# Design review: a minibinder for Caldivirga carbon monoxide dehydrogenase

The target is carbon monoxide dehydrogenase from Caldivirga, possibly a single domain of it.

Target sequence: MKLSGQKAWGGEVNLGNLWQLIEGNTLTLVKCVPDTSDIRQIGPQEFEFKIMVQMGPVRGTFNSRVKITSIDRDTGKVTMTLNSKGPGAVMDASITAIIGESGVTYDADVKLTGLLAAVGERIIRNYIDGKLNEFLNNLVKLAKTGQC

The site is largely nonpolar. It comprises loop residue Pro57 with the adjoining strand residues Val58 and Arg59, a loop at Pro87 and Gly88, and a mostly helical stretch from Gly114 to Ile123. The binder has 76 residues and faces this surface with its second and third helices.

Starting binder sequence: SVGMKRKRALNLVEEIKRLIEQEKRERGTSEDLEELEKINYDLEQAVKKENSEKKLDNYYFQLQALKELFFLYAAE

A model of the two together, with the target as the first chain:
């Protein structure tokens, strides 16, 4: 499944501060992801966490691993992989994000197994769009105040 | 008991089979409907060989979610 989208910043964002966090203190960014718990850094730019998911009738705690695989501040490009397992479901994703003054554009290659494979793209896209909007709002606050 | 929990899970497997077969007769098959059928088959095999009450409860909840996904499919 291929997913893509674009979200504007929900307010004025300090991109300089955001890039400093992306390059040097990524754990603070990961802590701003909505509905997460038990966040652990397991390597340079690699994190494990639990995330509560609800996509239609598929709901539960997913055990997730994210790895940031490249950071290019000159082009605004960040790449990452995400591997998640939940009740009767597996999700693996390769994600490319372009971070700019107006917002974030993303493209993702997503492999779904089990119950998630039957949810349908519309429900998955709506869930991701809502969570990404919450996350971007948290990042605006983080870059301005130092807290999500 | 393990036997009672397996029985209720297998009863739900059979209910979902009947719903899928009726949908095939009325509207034909599709890739989405075949995916629902594959998930139901995989859950059936898992339920048949499972001896943990906790894991059988988890399969039953997954089957309940699968039935809801069928009705979302059928409503389109």
């Amino acid at each position: 499944m291929k997913l893509s989208g674009q979200k504007a910043w929900g307010g004025e964002v300090n991109l300089g501060n955001l890039w400093q966090l992306i390059e040097g203190n990524t754990l603070t960014l990961v802590k701003c992801v909505p509905d997460t718990s038990d966040i652990r850094q397991i390597g340079p730019q690699e994190f494990e966490f639990k995330i509560m998911v609800q996509m239609g009738p598929v709901r539960g705690t997913f055990n997730s691993r994210v790895k940031i695989t490249s950071i290019d501040r000159d082009t605004g490009k960040v790449t990452m992989t995400l591997n998640s397992k939940g009740p009767g479901a597996v999700m693996d994703a390769s994600i490319t994000a372009i971070i700019g003054e107006s917002g974030v554009t993303y493209d993702a290659d997503v492999k779904l197994t089990g119950l998630l494979a039957a949810v349908g793209e519309r429900i998955i896209r709506n869930y991701i769009d809502g969570k990404l909007n919450e996350f971007l709002n948290n990042l605006v606050k983080l870059a301005k105040t130092g807290q999500c | 008991s393990v036997g009672m929990k397996r029985k209720r899970a297998l009863n739900l497997v059979e209910e979902i089979k009947r719903l899928i077969e009726q949908e095939k007769r009325e509207r034909g098959t599709s890739e989405d409907l075949e995916e629902l059928e594959k998930i139901n088959y995989d859950l059936e095999q898992a339920v048949k060989k499972e001896n943990s009450e906790k894991k059988l409860d988890n399969y039953y909840f997954q089957l309940q979610a699968l039935k809801e996904l069928f009705f979302l499919y059928a409503a389109e």

All structures and binding effects here, however plausible, are computed predictions rather than measurements. Each variant is built from and compared with the reference, the best design so far, which is initially the starting binder.

## 1. L69Y

Binder Leu69, on helix 3, rests against target Pro57, Ala118 and Val119. With tyrosine there, the model rates the variant much less likely to bind. No reliable pose emerges, suggesting that a large ring with a polar tip fits this nonpolar patch poorly.

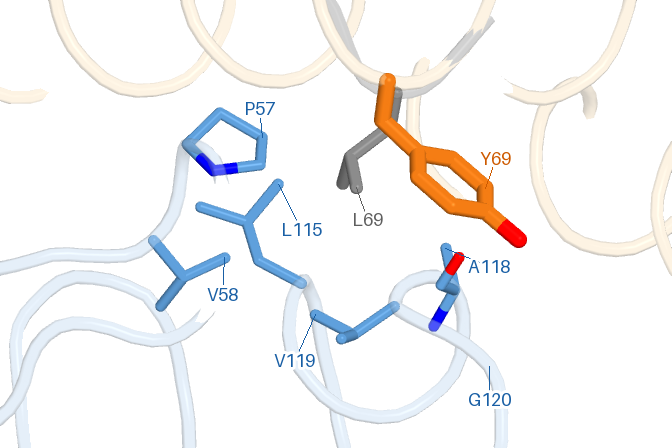
L69Y is overlaid on the reference pose, with the old side chain gray, the new one orange and target residues, including Pro57, Ala118 and Val119, blue. These views use one predicted model apiece and draw its polar contacts as dashes; the text counts only contacts that most of the models share.

## 2. A65I and L69W

On binder helix 3, Ala65 touches target Pro57, while Leu69 meets Pro57, Ala118 and Val119. The double variant is far less likely to bind, by the model. Its placement is uncertain. Tryptophan may crowd the interface, but the two effects cannot be separated.

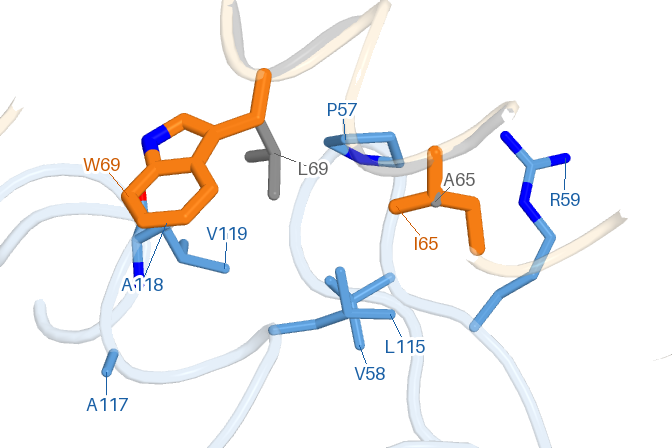
A65I and L69W are laid onto the reference pose near target Pro57, Leu115 and Val119.

## 3. L72F

Further along helix 3, binder Leu72 lies against target Pro57. Phenylalanine makes predicted binding much less likely. The model finds no dependable arrangement, perhaps because the rigid ring needs more room than leucine.

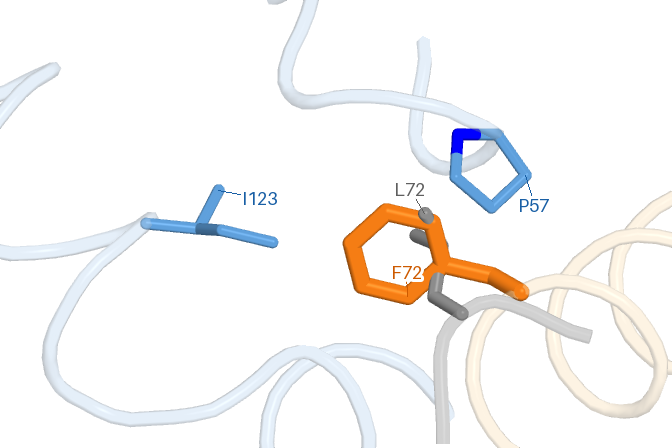
L72F is shown with target Pro57 and Ile123.

## 4. L36V

Binder Leu36, on helix 2, only grazes target Ala118. By the model, the valine variant is much less likely to bind. It has no convincing pose, which so marginal a contact does not explain. Leucine may help hold the binder's own helices in place.

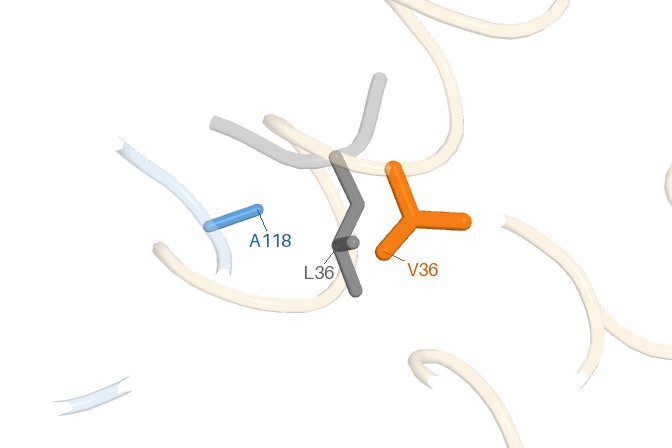
L36V appears beside target Ala118.

## 5. A65M

The methyl group of binder Ala65 contacts target Pro57. With methionine, the variant is far more likely to bind, by the model, and becomes the reference.

Met65 keeps Pro57 and also reaches target Val58, Arg59 and Leu115. Elsewhere, binder Phe61 gains contact with target Arg59 and Pro87, and binder Glu68 forms a salt bridge with Arg59, although binder Glu35 loses its packing against target Ala117. The long, flexible side chain probably fills space that alanine leaves empty and seats helix 3 better.

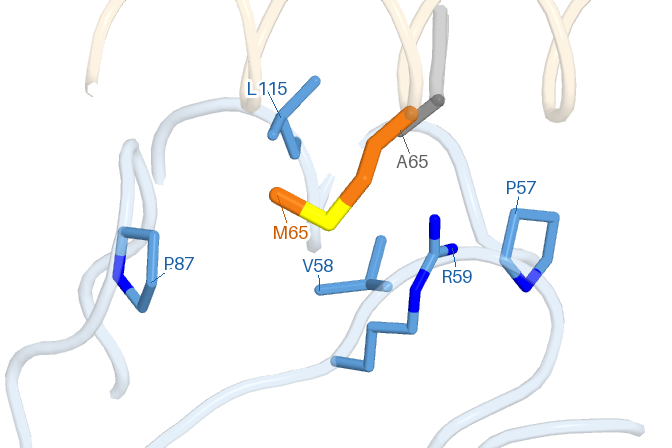
A65M is shown among target Pro57, Val58, Arg59, Pro87 and Leu115.

## 6. L66K and E68V

On helix 3, binder Leu66 touches target Leu115, and binder Glu68 contacts target Pro57 while pairing with Arg59. Together the substitutions leave the variant much less likely to bind in the model. No trustworthy pose remains. Either a charge against Leu115 or the loss of the salt bridge could be responsible.

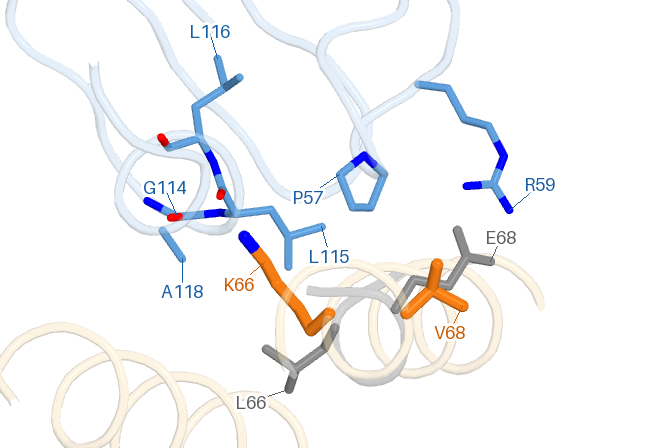
L66K and E68V are overlaid on the reference pose near target Pro57, Arg59 and Leu115.

## 7. E35L

Binder Glu35, on helix 2, now just brushes target Ala117 and Ala118. The model judges the leucine variant more likely to bind, so it joins Met65 in the reference. Leu35 packs against both alanines. Their methyl groups offer a carboxylate no partner and probably suit a hydrocarbon side chain better.

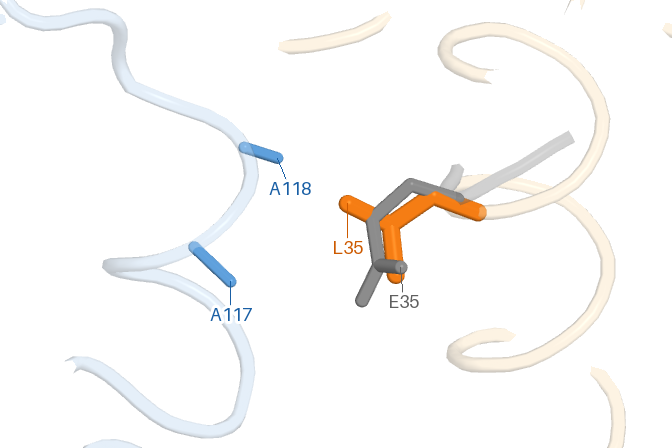
E35L is shown with target Ala117 and Ala118.

## 8. L69I

In the current reference, binder Leu69 contacts target Pro57, Val58, Leu115, Ala118 and Val119. Isoleucine makes binding more likely, by the model, and is carried forward.

Ile69 keeps all these partners except Val58, while binder Ile39 shifts from target Leu115 to Gly114. The contacts alone do not explain the gain, though branching nearer the backbone may fit the surface better at the same size.

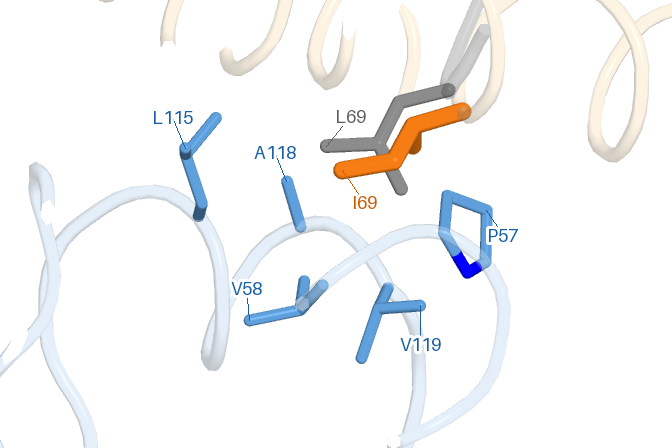
L69I appears among target Pro57, Val58, Leu115, Ala118 and Val119.

## 9. E68F

Binder Glu68 leans on target Pro57 and forms the salt bridge to Arg59. The phenylalanine variant is far less likely to bind, according to the model. It cannot be placed with confidence. Losing the charge pair probably contributes, and the ring may also be too bulky.

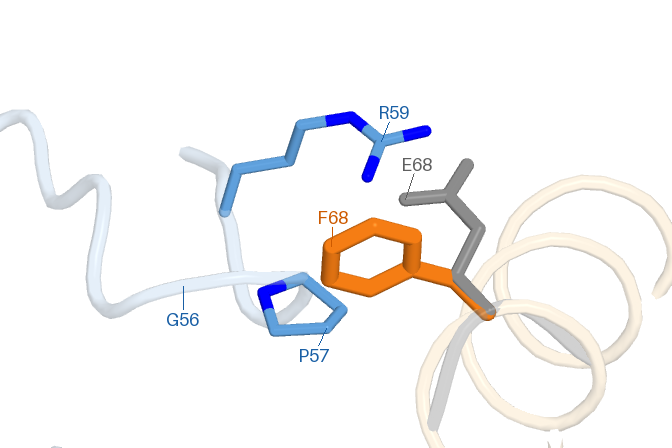
E68F is laid onto the reference pose beside target Gly56, Pro57 and Arg59.

## 10. I39R

On helix 2, binder Ile39 sits against target Gly114. Arginine makes the variant much less likely to bind in the model. The complex has no well-defined pose. Glycine allows a close approach to the target backbone, which may leave little room or water for a long, charged side chain.

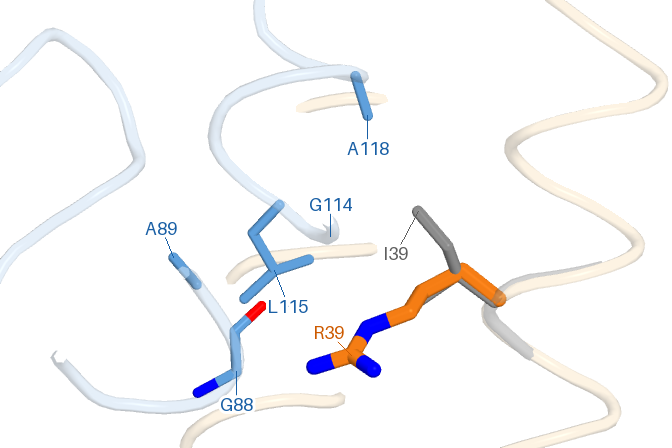
I39R is overlaid on the reference pose near target Gly88, Gly114 and Leu115.

## 11. E68Q

Glutamine retains the size but removes the charge of binder Glu68, the partner of target Pro57 and Arg59. By the model, this variant is less likely to bind. Gln68 still touches Pro57 and now hydrogen-bonds to Arg59. With shape nearly preserved, the decline suggests that the negative charge itself matters.

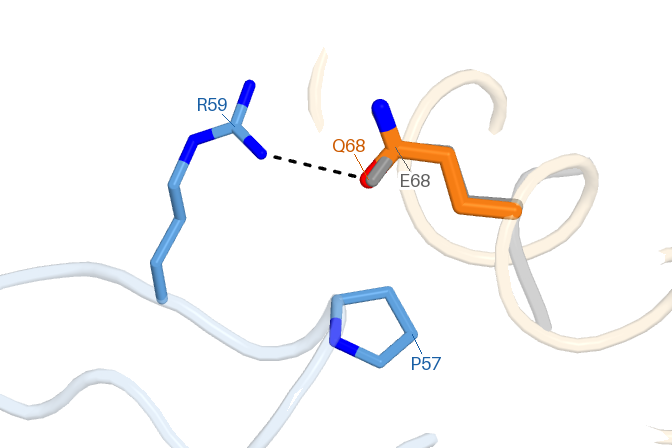
E68Q is shown with target Pro57 and Arg59.

## 12. F61I

Binder Phe61, on helix 3, lies against target Arg59 and Pro87. The model finds the isoleucine variant less likely to bind. Ile61 makes no lasting contact with the target, presumably because it lacks the reach and flat face that let a ring cover arginine and proline.

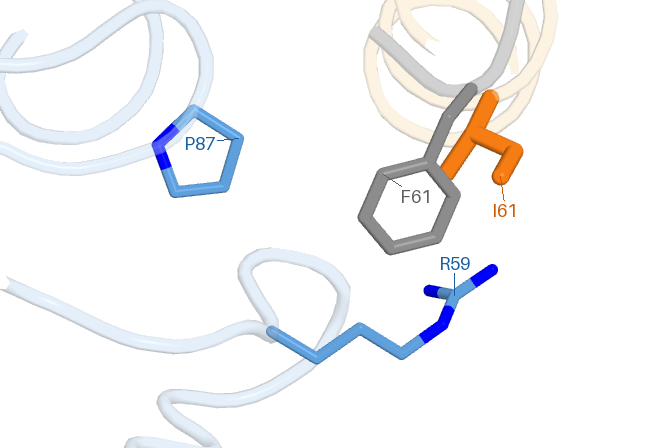
F61I appears with target Arg59 and Pro87.

## 13. M65I

Binder Met65 spans target Pro57, Val58, Arg59 and Leu115. Predicted binding is less likely with isoleucine. Ile65 loses Arg59 but keeps the rest, and a new hydrogen bond from binder Tyr73 to the backbone of target Ala118 does not make up the difference. Methionine's length appears to matter as well as its nonpolar character.

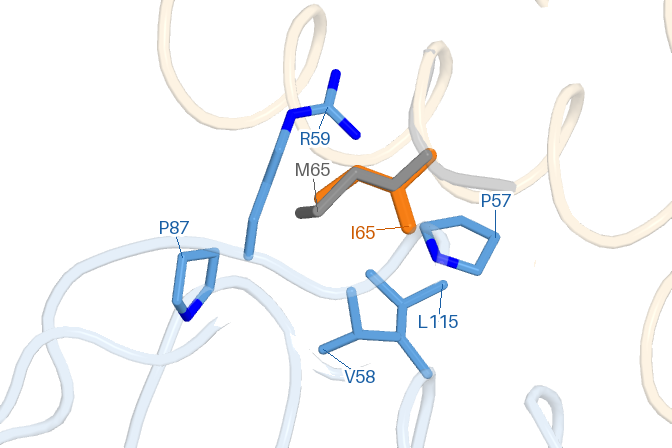
M65I is shown among target Pro57, Val58, Arg59, Pro87 and Leu115.

## 14. L35D and Q62W

Binder Leu35 covers target Ala117 and Ala118, while binder Gln62, on helix 3, meets target Pro87, Gly88 and Leu115. This variant is much less likely to bind, by the model. Its pose is unresolved. Aspartate returns a charge to the alanines and tryptophan may crowd the loop, but neither effect is isolated.

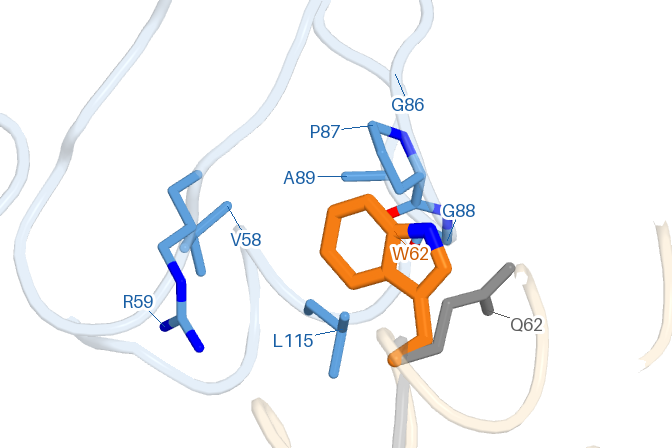
Q62W is laid onto the reference pose near target Pro87, Gly88 and Leu115.

## 15. I39V

This substitution trims one carbon from binder Ile39, which contacts target Gly114. The model considers the variant far less likely to bind. Val39 still touches Gly114, so the contacts do not account for the drop. Looser packing, against the target or within the binder, is one possibility.

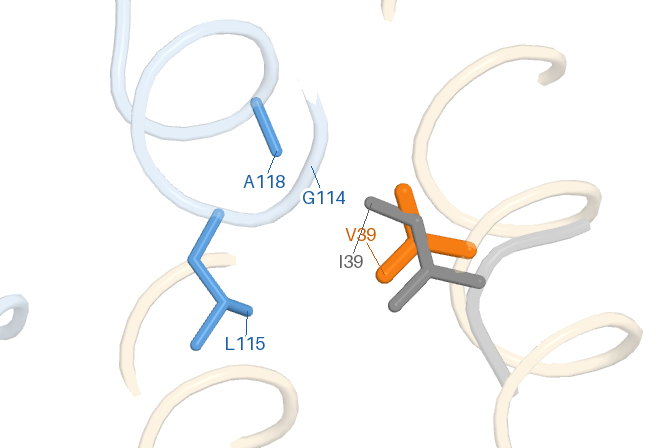
I39V is shown with target Gly114, Leu115 and Ala118.

## 16. L72E

Glutamate replaces binder Leu72 where it rests on target Pro57. The variant is less likely to bind, by the model. Glu72 maintains that contact, but binder Ile69 loses target Val119. A charged side chain is probably a poorer cover for proline and may shift the neighbouring packing.

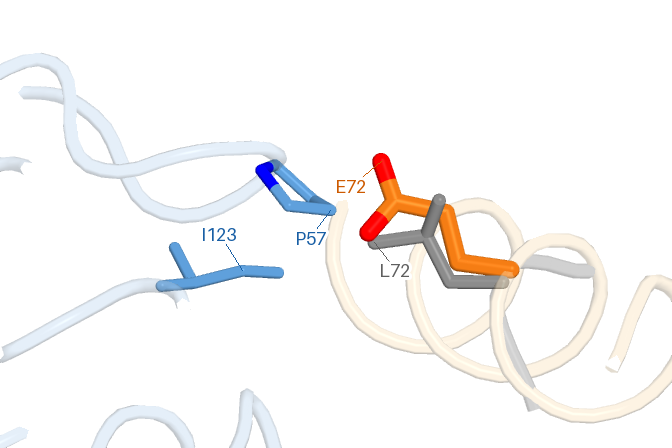
L72E appears with target Pro57 and Ile123.

## 17. I69R

Binder Ile69 nestles among target Pro57, Leu115, Ala118 and Val119. With arginine, modelled binding becomes far less likely. No credible pose is found, consistent with the cost of burying a large, charged group among nonpolar residues.

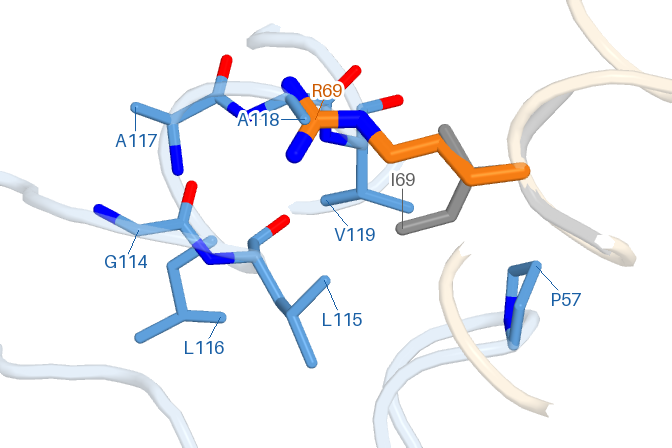
I69R is overlaid on the reference pose among target Pro57, Leu115, Ala118 and Val119.

## 18. D32R and F71D

Neither Asp32 on binder helix 2 nor Phe71 on helix 3 has a persistent contact with the target. The double variant is more likely to bind, by the model, and both substitutions are kept.

Arg32 only skims target Ala118 and Gly120, and Asp71 makes no steady contact, so the interface offers little explanation. An altered charge distribution might help, but neither substitution can be credited alone.

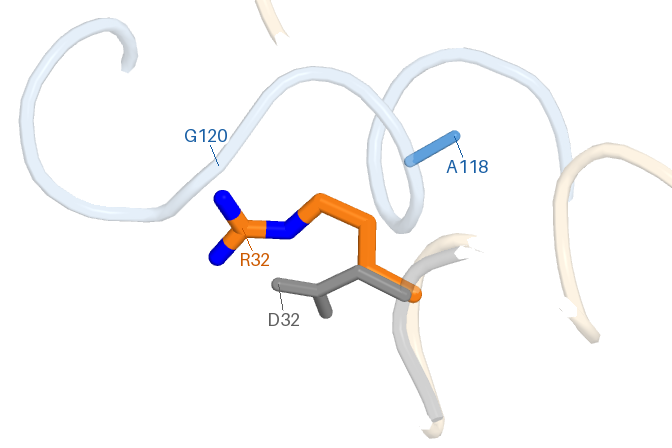
D32R is shown with target Ala118 and Gly120.

## The best design and what the target favors

Variant 18 ranks highest and is far more likely to bind than the starting design, by the model. It carries D32R, E35L, A65M, L69I and F71D, and its interface is predicted with confidence.

Final binder sequence: SVGMKRKRALNLVEEIKRLIEQEKRERGTSERLELLEKINYDLEQAVKKENSEKKLDNYYFQLQMLKEIFDLYAAE

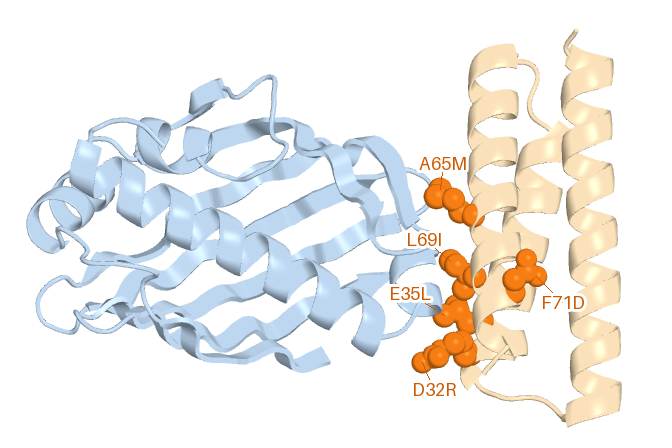
The final complex is shown with the target pale blue, the binder pale orange and the side chains that differ from the start as orange spheres.

The predictions favor a closely fitted aliphatic face on binder helix 3. Position 65 does best with long, flexible methionine, which reaches across target Pro57, Val58, Arg59 and Leu115. Position 69 prefers compact isoleucine against target Pro57, Leu115, Ala118 and Val119, and position 72 prefers leucine over Pro57. Beside this core, target Arg59 is best served by an aromatic ring at binder position 61 and a negative charge at 68. Binder Gln62 and Leu66 also cover target Leu115, though neither is tested alone.

On helix 2, the predictions favor Leu35 against the target's alanines, Ile39 against target Gly114, and retaining Leu36. Binder Arg32 and Asp71 are supported only as a pair. By the model, the changes to avoid are aromatic or charged side chains at 69 and 72, arginine at 39, loss of the charge at 68, and shorter side chains at 36, 39, 61 and 65.